# Side-chain changes in a minibinder for a Luteimonas fimbrial protein

The target is an isopeptide-forming domain-containing fimbrial protein from Luteimonas, possibly a single domain of it: ADATGSVGNVVVASNPAGGNDPEPVCTSCETEHPVVATSITVAKTSNPATGSEVSPGDTLTYTLTATVANSATTEVLTLSDTLGTGLTFGSVTDAGAFACTGALTCTLPAGTLPGVYTLTYTATVNADATGSVGNVVVASNPAGGNDPEPVCT

The starting binder is a helical miniprotein of 80 residues: SSAELEARLDALEQKVNREQPKFVARLMEEGKPDMEGYRELMREVEALAEVYPPAAGLLAQLRMNFSQMEEELAKRAAAQ

Predicted structure:
């Protein structure tokens, strides 16, 4: 059976057909490790939810979420949010692990461990807003660095 | 002065971005965490934050990262 009898992984233990010298089994002569690259994804949600109707004077709360998976980052991750026409920035209400400079540029430092990191901020619908309002986040890290480009989802 | 304090903050931000990956690699890849060295880095930022409130964000980042490093160490200890 199977494998090395009561010895941990496998093999052998041998038992040869016709002889007592099993073929050598090199279970430790090679190593192979799947390389799992850092994954950085960024999402934005809002309250009220995207698609909901809003009125002038309403407050929108936006949540930006960066997810670092597999390995820690090696470069700074920057989220730059751009408010659309008809919105006025309120404040960052919870920066979480981000350091924010000014209103809408927030960073996670190089060496951020795998995890889920959120920040929240508010915007107000301007009194003269028409049509619809929205905003867009751009996530970036240094070109040529060892981290993958962040993926917005 | 405010300009001097902002320059210290910029220098500490650069230091964190340079050094934090090394602390993380010692924990994650080398199995030789240097938690006291990380605490010293946090103390440098804490000292600035006491006199320059804009440094509070950097300090909060380091404290959260430190907590995550502690959780990783506990996870590895439990797996032994």
């Amino acid at each position: 059976a199977d494998a090395t009898g009561s010895v941990g992984n496998v093999v052998v233990a041998s038992n040869p057909a016709g002889g007592n010298d099993p073929e050598p089994v090199c279970t430790s002569c090679e190593t192979e490790h799947p390389v799992v690259a850092t994954s950085i994804t960024v999402a934005k949600t809002s309250n009220p939810a995207t698609g909901s109707e809003v009125s002038p004077g309403d407050t929108l709360t936006y949540t930006l979420t960066a997810t670092v998976a597999n390995s820690a980052t090696t470069e700074v991750l920057t989220l730059s949010d751009t408010l659309g026409t008809g919105l006025t920035f309120g404040s960052v209400t919870d920066a979480g692990a981000f350091a924010c400079t000014g209103a809408l540029t927030c960073t996670l430092p190089a060496g951020t461990l795998p995890g889920v990191y959120t920040l929240t901020y508010t915007a107000t619908v301007n009194a003269d807003a028409t049509g619809s309002v929205g905003n867009v986040v751009v996530a970036s890290n240094p070109a040529g660095g060892n981290d993958p480009e962040p993926v917005c989802t | 002065s405010s300009a001097e304090l902002e320059a210290r903050l910029d220098a500490l931000e650069q230091k964190v971005n340079r050094e934090q990956p090394k602390f993380v690699a010692r924990l994650m890849e080398e199995g030789k965490p240097d938690m006291e060295g990380y605490r010293e880095l946090m103390r440098e930022v804490e000292a600035l934050a006491e006199v320059y409130p804009p440094a509070a964000g950097l300090l909060a980042q380091l404290r959260m990262n430190f907590s995550q490093m502690e959780e990783e160490l506990a996870k590895r200890a439990a797996a032994q």

The site on the target consists of strand residues A99, L108 and Y117 and loop residues A72, T74, V76, G96 to F98, and P109 to P114. Its side chains are mostly small or nonpolar.

All structures and outcomes here come from a structural model and have not been checked by experiment. Each variant is made from, and compared with, the baseline, meaning the best design so far. At first this is the starting binder, which has no reliable placement on the target.

## 1. E29T/N65L/Q68E

Should E29T/N65L/Q68E be considered a predicted gain-of-binding variant?

Prediction: No, it is expected to lose binding. The changes remove a negative charge from the binder's helix 1 and add a nonpolar side chain and a negative charge to helix 3. Neither design is placed reliably, so contacts cannot explain the loss. The baseline stays.

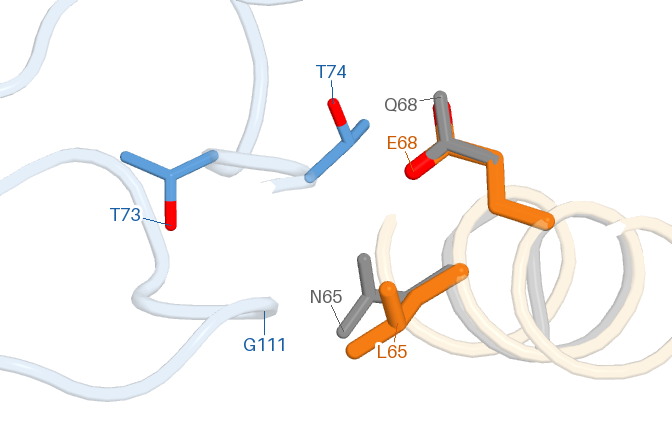
Binder changes Q68E and N65L near target T73, T74 and G111, with the old binder laid onto the new pose, old side chains in gray, new ones in orange and target residues in blue. The close-ups each come from a single predicted structure, whose polar contacts are dashed; the text follows the consensus of the predictions, so the two can differ.

## 2. N17M/P21A/N65D

True or false: compared with the baseline, N17M/P21A/N65D changes predicted binding very little.

Prediction: False; modelled binding deteriorates. Alanine generally suits a helix better than proline, but its effect cannot be separated from those of the two asparagine replacements. The binder's position remains uncertain, and the changes are dropped.

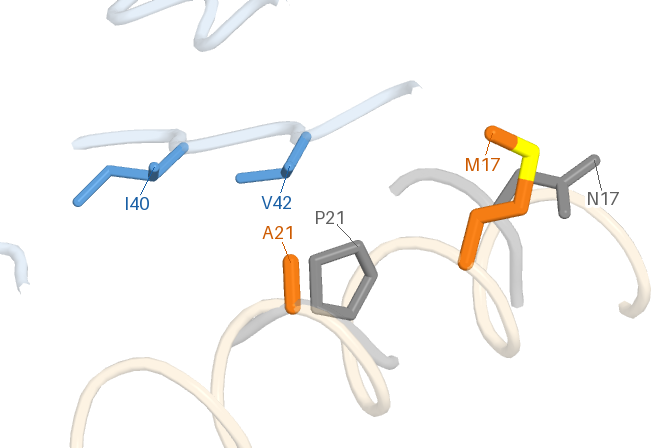
Binder changes N17M and P21A near target I40 and V42, with the old binder laid onto the new pose.

## 3. P21I

Does P21I weaken or strengthen the binder's modelled association with the target?

Prediction: It is expected to weaken it. Isoleucine gives helix 1 a backbone NH and a larger nonpolar side chain, yet the binder still has no dependable pose from which to read a cause. P21 stays.

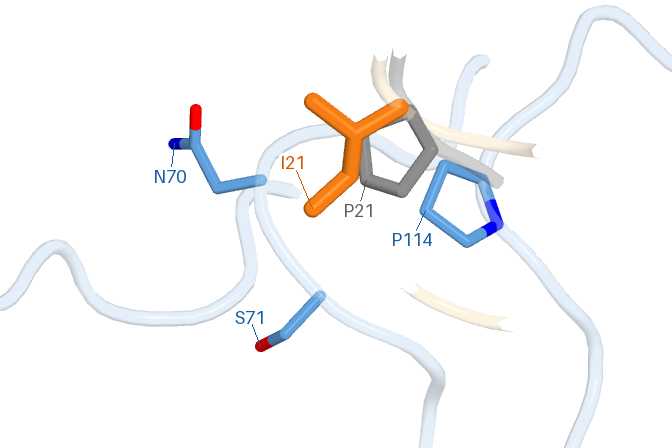
Binder change P21I near target N70, S71 and P114, with the old binder laid onto the new pose.

## 4. G57Q

Is G57Q predicted to be a gain-of-binding variant?

Prediction: Yes, the computed gain is large. The binder now takes a well-defined position, with Q57 on helix 3 resting against target A99 and hydrogen bonding to the backbone of target C100. Glycine has no side chain for such contacts, and its flexibility tends to destabilize helices. The gain may come from the added contact, a less flexible backbone, or both. G57Q becomes the baseline.

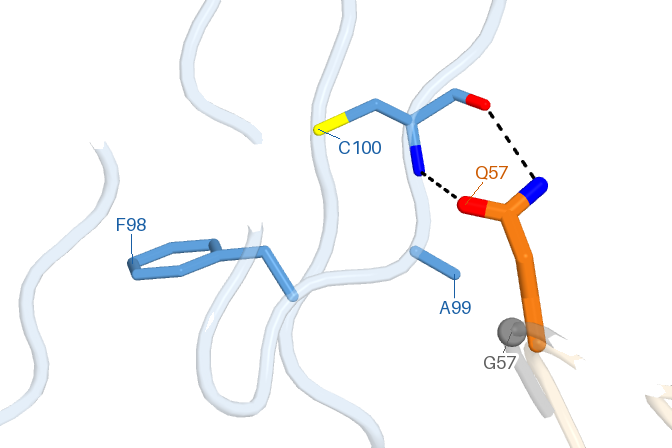
Binder change G57Q beside target F98, A99 and C100.

## 5. Q68M

True or false: Q68M leaves predicted binding close to that of the baseline.

Prediction: False; modelled binding deteriorates sharply. Binder Q68, on helix 3, lies against target Y117 and forms a hydrogen bond with it. Methionine is of similar length but a poor hydrogen-bond partner, and the variant cannot be placed reliably. This suggests that the polar tip matters, and Q68 is kept.

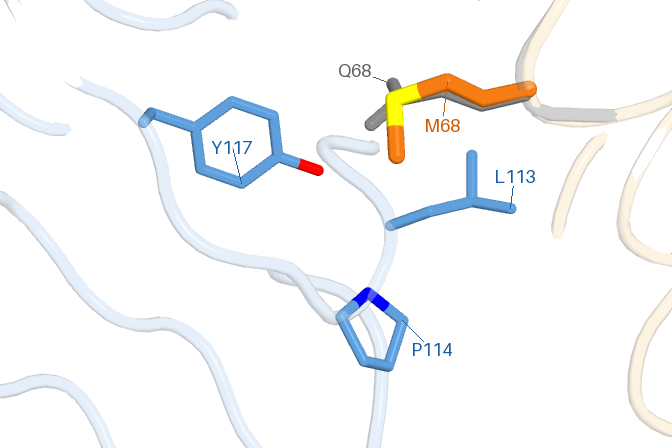
Binder change Q68M near target L113, P114 and Y117, with the variant laid onto the earlier design's pose.

## 6. N17E/P21Y/V24G

Does N17E/P21Y/V24G weaken or strengthen the predicted association?

Prediction: It greatly weakens the computed association. In the baseline, binder N17 touches target V76 and A110 and hydrogen bonds to the A110 backbone. Further along helix 1, P21 meets target A110 and G111, and V24 meets target G111 and L113. The variant alters charge and shape along this whole strip and loses its defined pose. No single change can be blamed, and none is kept.

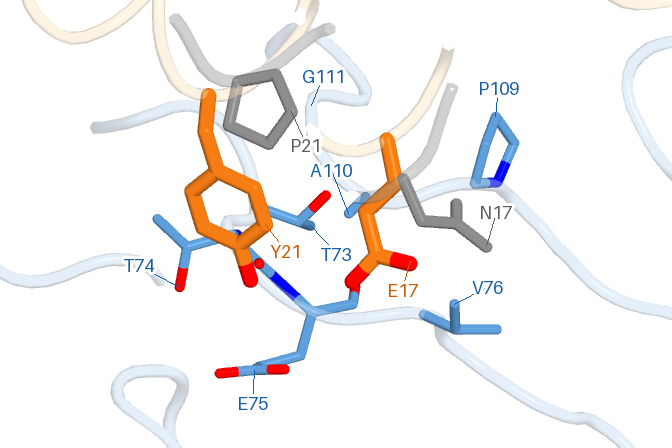
Binder changes P21Y and N17E near target T73 to V76 and P109 to G111, with the variant laid onto the earlier design's pose.

## 7. N17W/Q61G/N65Y

Should N17W/Q61G/N65Y count as a predicted gain of binding?

Prediction: No, a large loss is expected. Binder Q61 hydrogen bonds to the target backbone at A97 and T107 and sits against F98, A99 and P109, while binder N65 only grazes target G111 to L113. Glycine removes the side chain at 61, and bulky rings at 17 and 65 may crowd the target loop. Any of these could explain why the pose becomes uncertain. The baseline stays.

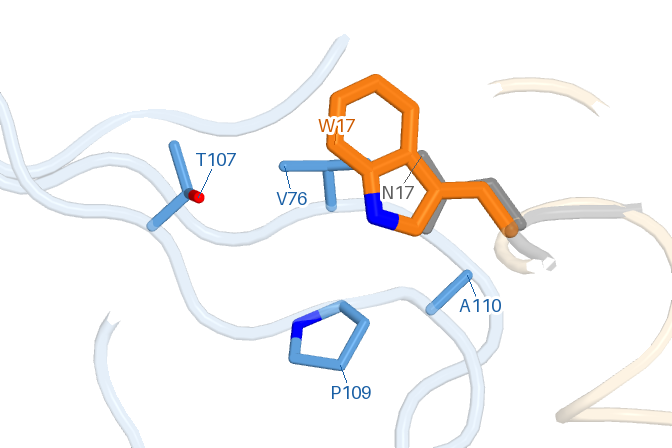
Binder change N17W near target V76, T107, P109 and A110, with the variant laid onto the earlier design's pose.

## 8. N17M

True or false: N17M alone has very little effect on predicted binding.

Prediction: False; computed binding falls steeply. Methionine cannot reproduce the hydrogen bond from binder N17 to the backbone of target A110, and no trustworthy pose remains. Because this change is made alone, it points to a need for the short, polar asparagine, which is retained.

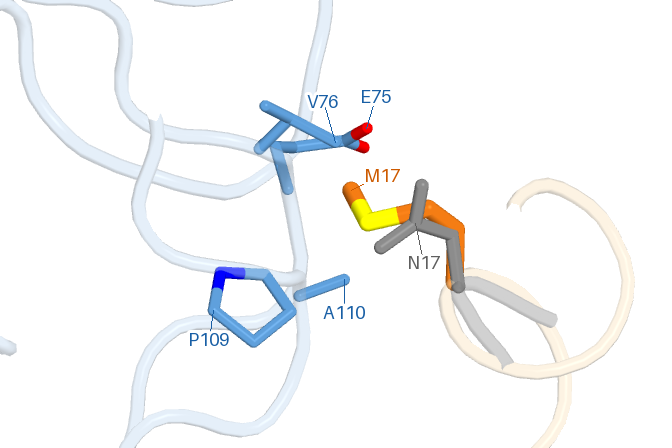
Binder change N17M near target E75, V76, P109 and A110, with the variant laid onto the earlier design's pose.

## 9. Q57P/Q61H/N65I

Does Q57P/Q61H/N65I weaken or strengthen the modelled association?

Prediction: It is expected to strengthen it. Binder P57 gives up the hydrogen bond to target C100 and only brushes A97 to A99. Binder H61 keeps the bond to the target's A97 backbone, loses the one to T107, and rests on A97 and P109. Binder I65 settles against target T112 and L113, which asparagine hardly reaches.

Elsewhere, binder V16, M28 and M64 gain contact with target P109, L113 and Y117, respectively. Broader nonpolar packing may outweigh the lost hydrogen bonds, though no one change can take the credit. All three enter the baseline.

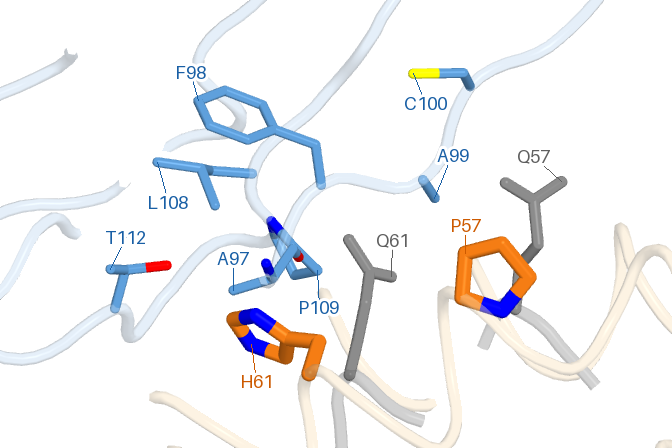
Binder changes Q61H and Q57P beside target A97 to C100, L108, P109 and T112.

## 10. V24L/M64F/M69W

Is V24L/M64F/M69W expected to be a gain-of-binding variant?

Prediction: No, the modelled loss is large. In the baseline, binder V24 contacts target L113, binder M64 contacts target A97 and Y117, and binder M69 just skims target L113. All three replacements are bulkier, and the variant has no settled pose. Crowding is a plausible cause, but its source is not isolated. The changes are discarded.

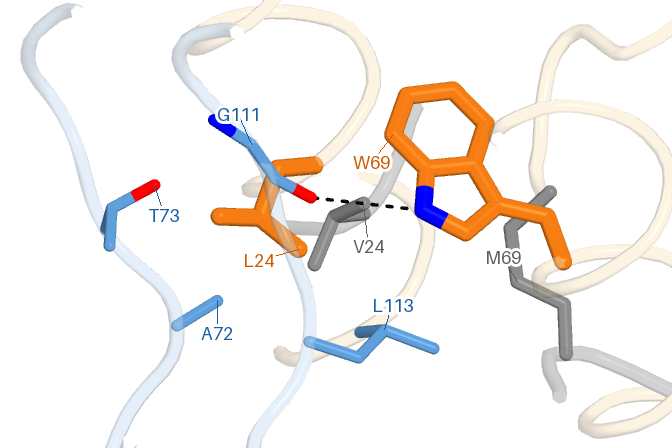
Binder changes V24L and M69W near target A72, T73, G111 and L113.

## 11. V16S

True or false: compared with the baseline, V16S hardly alters predicted binding.

Prediction: False; binding is expected to be far weaker. Binder V16, on helix 1, leans on the ring of target P109. Serine is smaller and polar, so it probably gives up that nonpolar contact, and the binder's placement becomes unreliable. V16 stays.

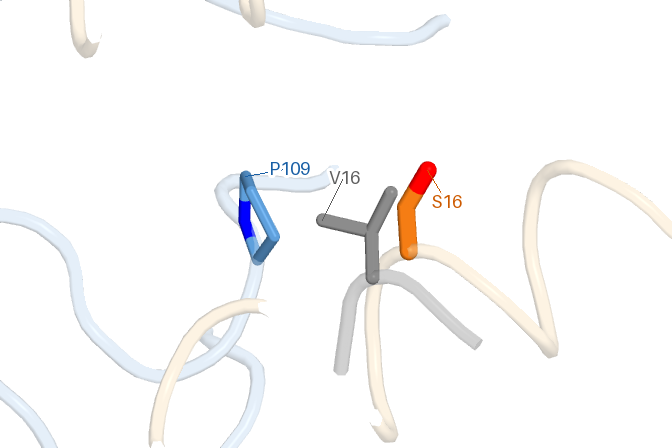
Binder change V16S beside target P109.

## 12. V16L

Does V16L weaken or strengthen the computed association?

Prediction: It weakens the modelled association severely. Leucine is nonpolar like the valine that meets target P109, but it is longer and branches farther from the backbone, and the pose is again lost. Together with V16S, this suggests that valine's size and shape matter, either against the target or within the binder. The baseline is unchanged.

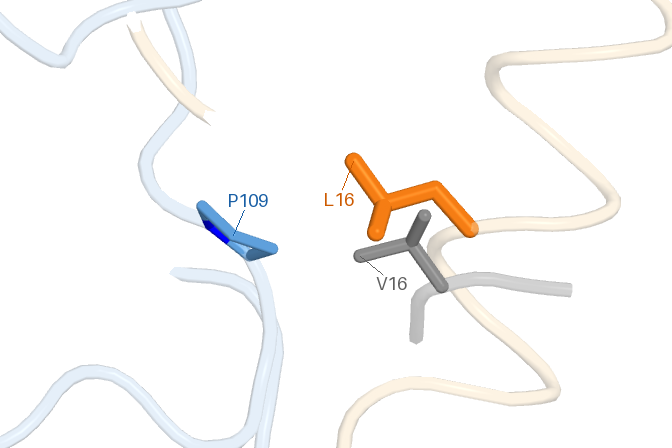
Binder change V16L beside target P109.

## 13. N17Q/K32E/H61Q

Should N17Q/K32E/H61Q be considered a predicted gain-of-binding variant?

Prediction: No, it shows a large computed loss. Binder N17 and H61 hydrogen bond to the target backbone at A110 and A97, respectively, while binder K32 sits in a loop without lasting target contact. The variant cannot be placed with confidence. A longer amide at 17 might misalign its bond, but the cause is unresolved, and glutamine at 61 does support a defined pose in variant 4. None of the changes is kept.

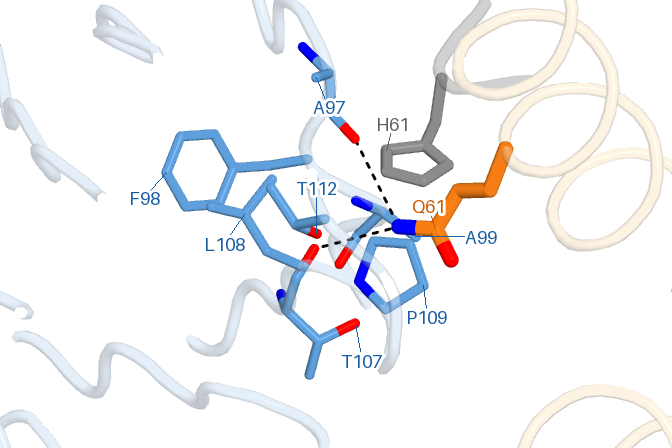
Binder change H61Q near target A97 to A99, T107 to P109 and T112.

## 14. M64I

True or false: M64I changes predicted binding very little.

Prediction: False; modelled binding improves. Binder M64 touches target A97 and Y117, whereas I64 touches only A97, so the contacts alone do not explain the gain. One possibility is that the compact isoleucine has less flexibility to surrender on binding. M64I joins the baseline.

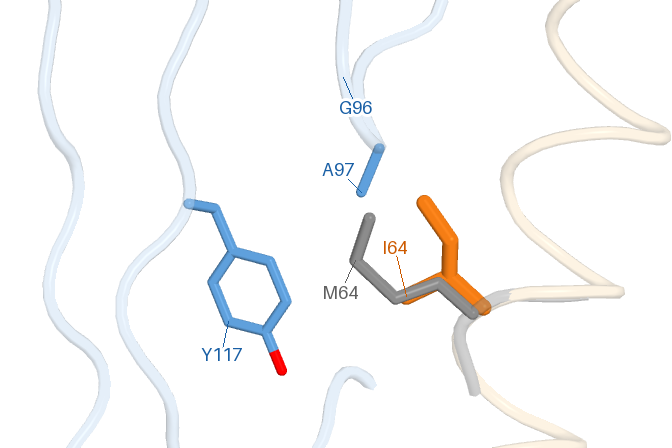
Binder change M64I beside target G96, A97 and Y117.

## 15. H61F

Does H61F weaken or strengthen the binder's predicted association with the target?

Prediction: It is expected to weaken it greatly. Phenylalanine keeps histidine's contacts with target A97 and P109 and also reaches L108 and T112. However, its ring cannot hydrogen bond to the A97 backbone, and binder Q20 loses its bond to the backbone of target A110 as well. The extra packing apparently fails to repay those polar losses. H61 stays.

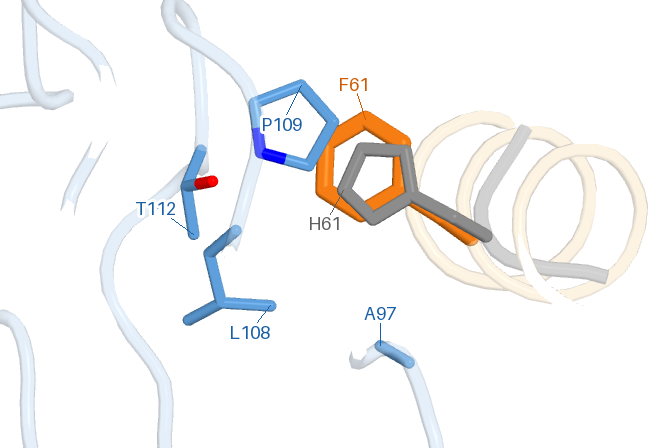
Binder change H61F among target A97, L108, P109 and T112.

## 16. Q68E

Should Q68E count as a predicted gain of binding?

Prediction: No, computed binding is about the same. Binder E68 keeps the hydrogen bond to target Y117 and lies against that tyrosine instead of target L113. Both glutamine and glutamate can accept a bond from a tyrosine hydroxyl, which may be why this change is tolerated while Q68M, on an earlier baseline, is not. The baseline keeps Q68.

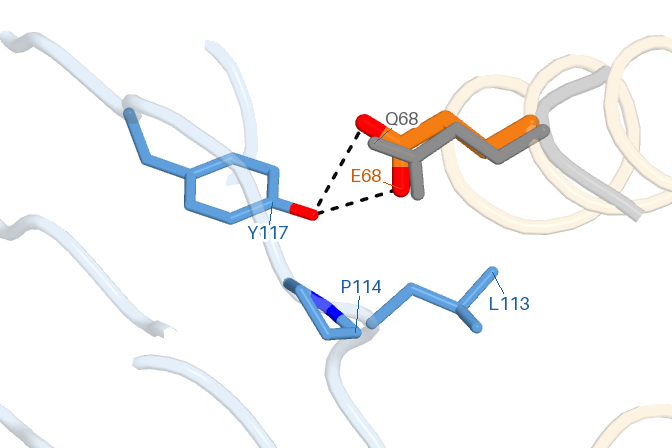
Binder change Q68E beside target L113, P114 and Y117.

## 17. V24D

True or false: V24D leaves modelled binding nearly unchanged.

Prediction: False; binding is expected to deteriorate greatly. Binder V24 makes a nonpolar contact with target L113, and with aspartate there is no dependable pose. Burying a charge against leucine is probably costly, and aspartate is also a poor helix former. The change is dropped.

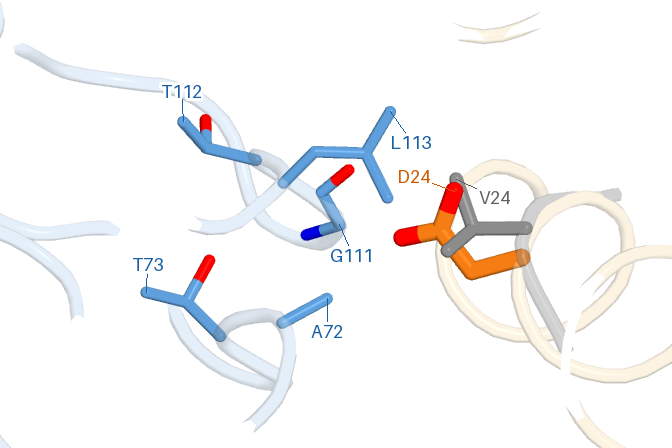
Binder change V24D near target A72, T73 and G111 to L113, with the variant laid onto the earlier design's pose.

## 18. V24Y

Does V24Y weaken or strengthen the predicted association?

Prediction: It weakens the computed association by a wide margin. Binder Y24 still meets target L113 and extends to A72, but binder M28 loses its own contact with L113. The large ring may disturb the way neighboring helix 1 side chains share that leucine. V24 is retained.

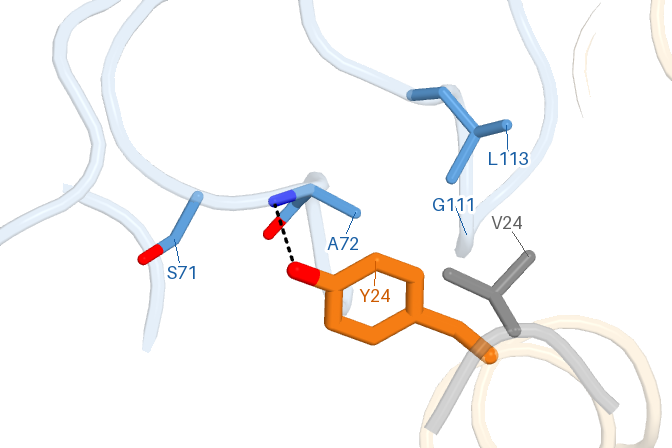
Binder change V24Y beside target S71, A72, G111 and L113.

## What does this target want from a binder?

The best design overall is variant 14, which carries G57P/Q61H/M64I/N65I and is predicted to bind far better than the start: SSAELEARLDALEQKVNREQPKFVARLMEEGKPDMEGYRELMREVEALAEVYPPAAPLLAHLRIIFSQMEEELAKRAAAQ

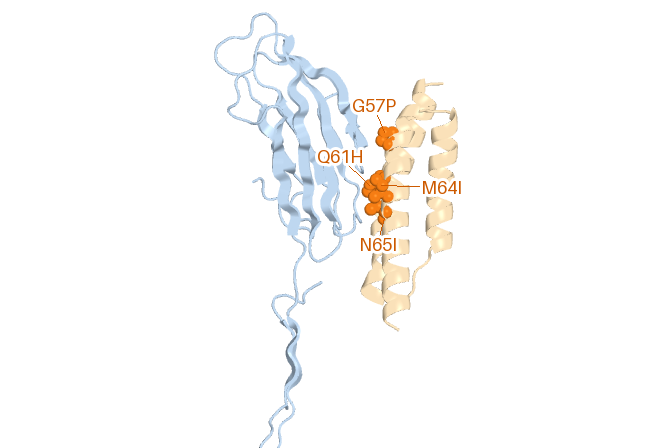
The whole final complex, with the target in pale blue, the binder in pale orange and the side chains that differ from the start as orange spheres.

The predictions favor two helices that combine well-placed hydrogen bonds with compact nonpolar packing. On helix 1, binder N17 and Q20 bond to the backbone of target A110, binder P21 covers target A110 and G111, and binder V24 and M28 share target L113. Valine is preferred over the alternatives tried at 24, and also at 16, which contacts target P109 in variant 9.

On helix 3, the predictions favor a polar side chain at 61 that bonds to the backbone of target A97, as histidine does, and glutamine or glutamate at 68 for target Y117. Binder P57, I64 and I65 lie against target A99, A97 and T112, respectively. Of these three, only I64 is shown to help on its own.

The predictions argue against glycine at 57, a negative charge at 24, and nonpolar replacements for the hydrogen-bonding residues at 17, 61 and 68. They also discourage extra bulk at 16 and 24. A side chain that touches more of this target can still lower predicted binding when a hydrogen bond or a neighbor's contact is lost in the exchange.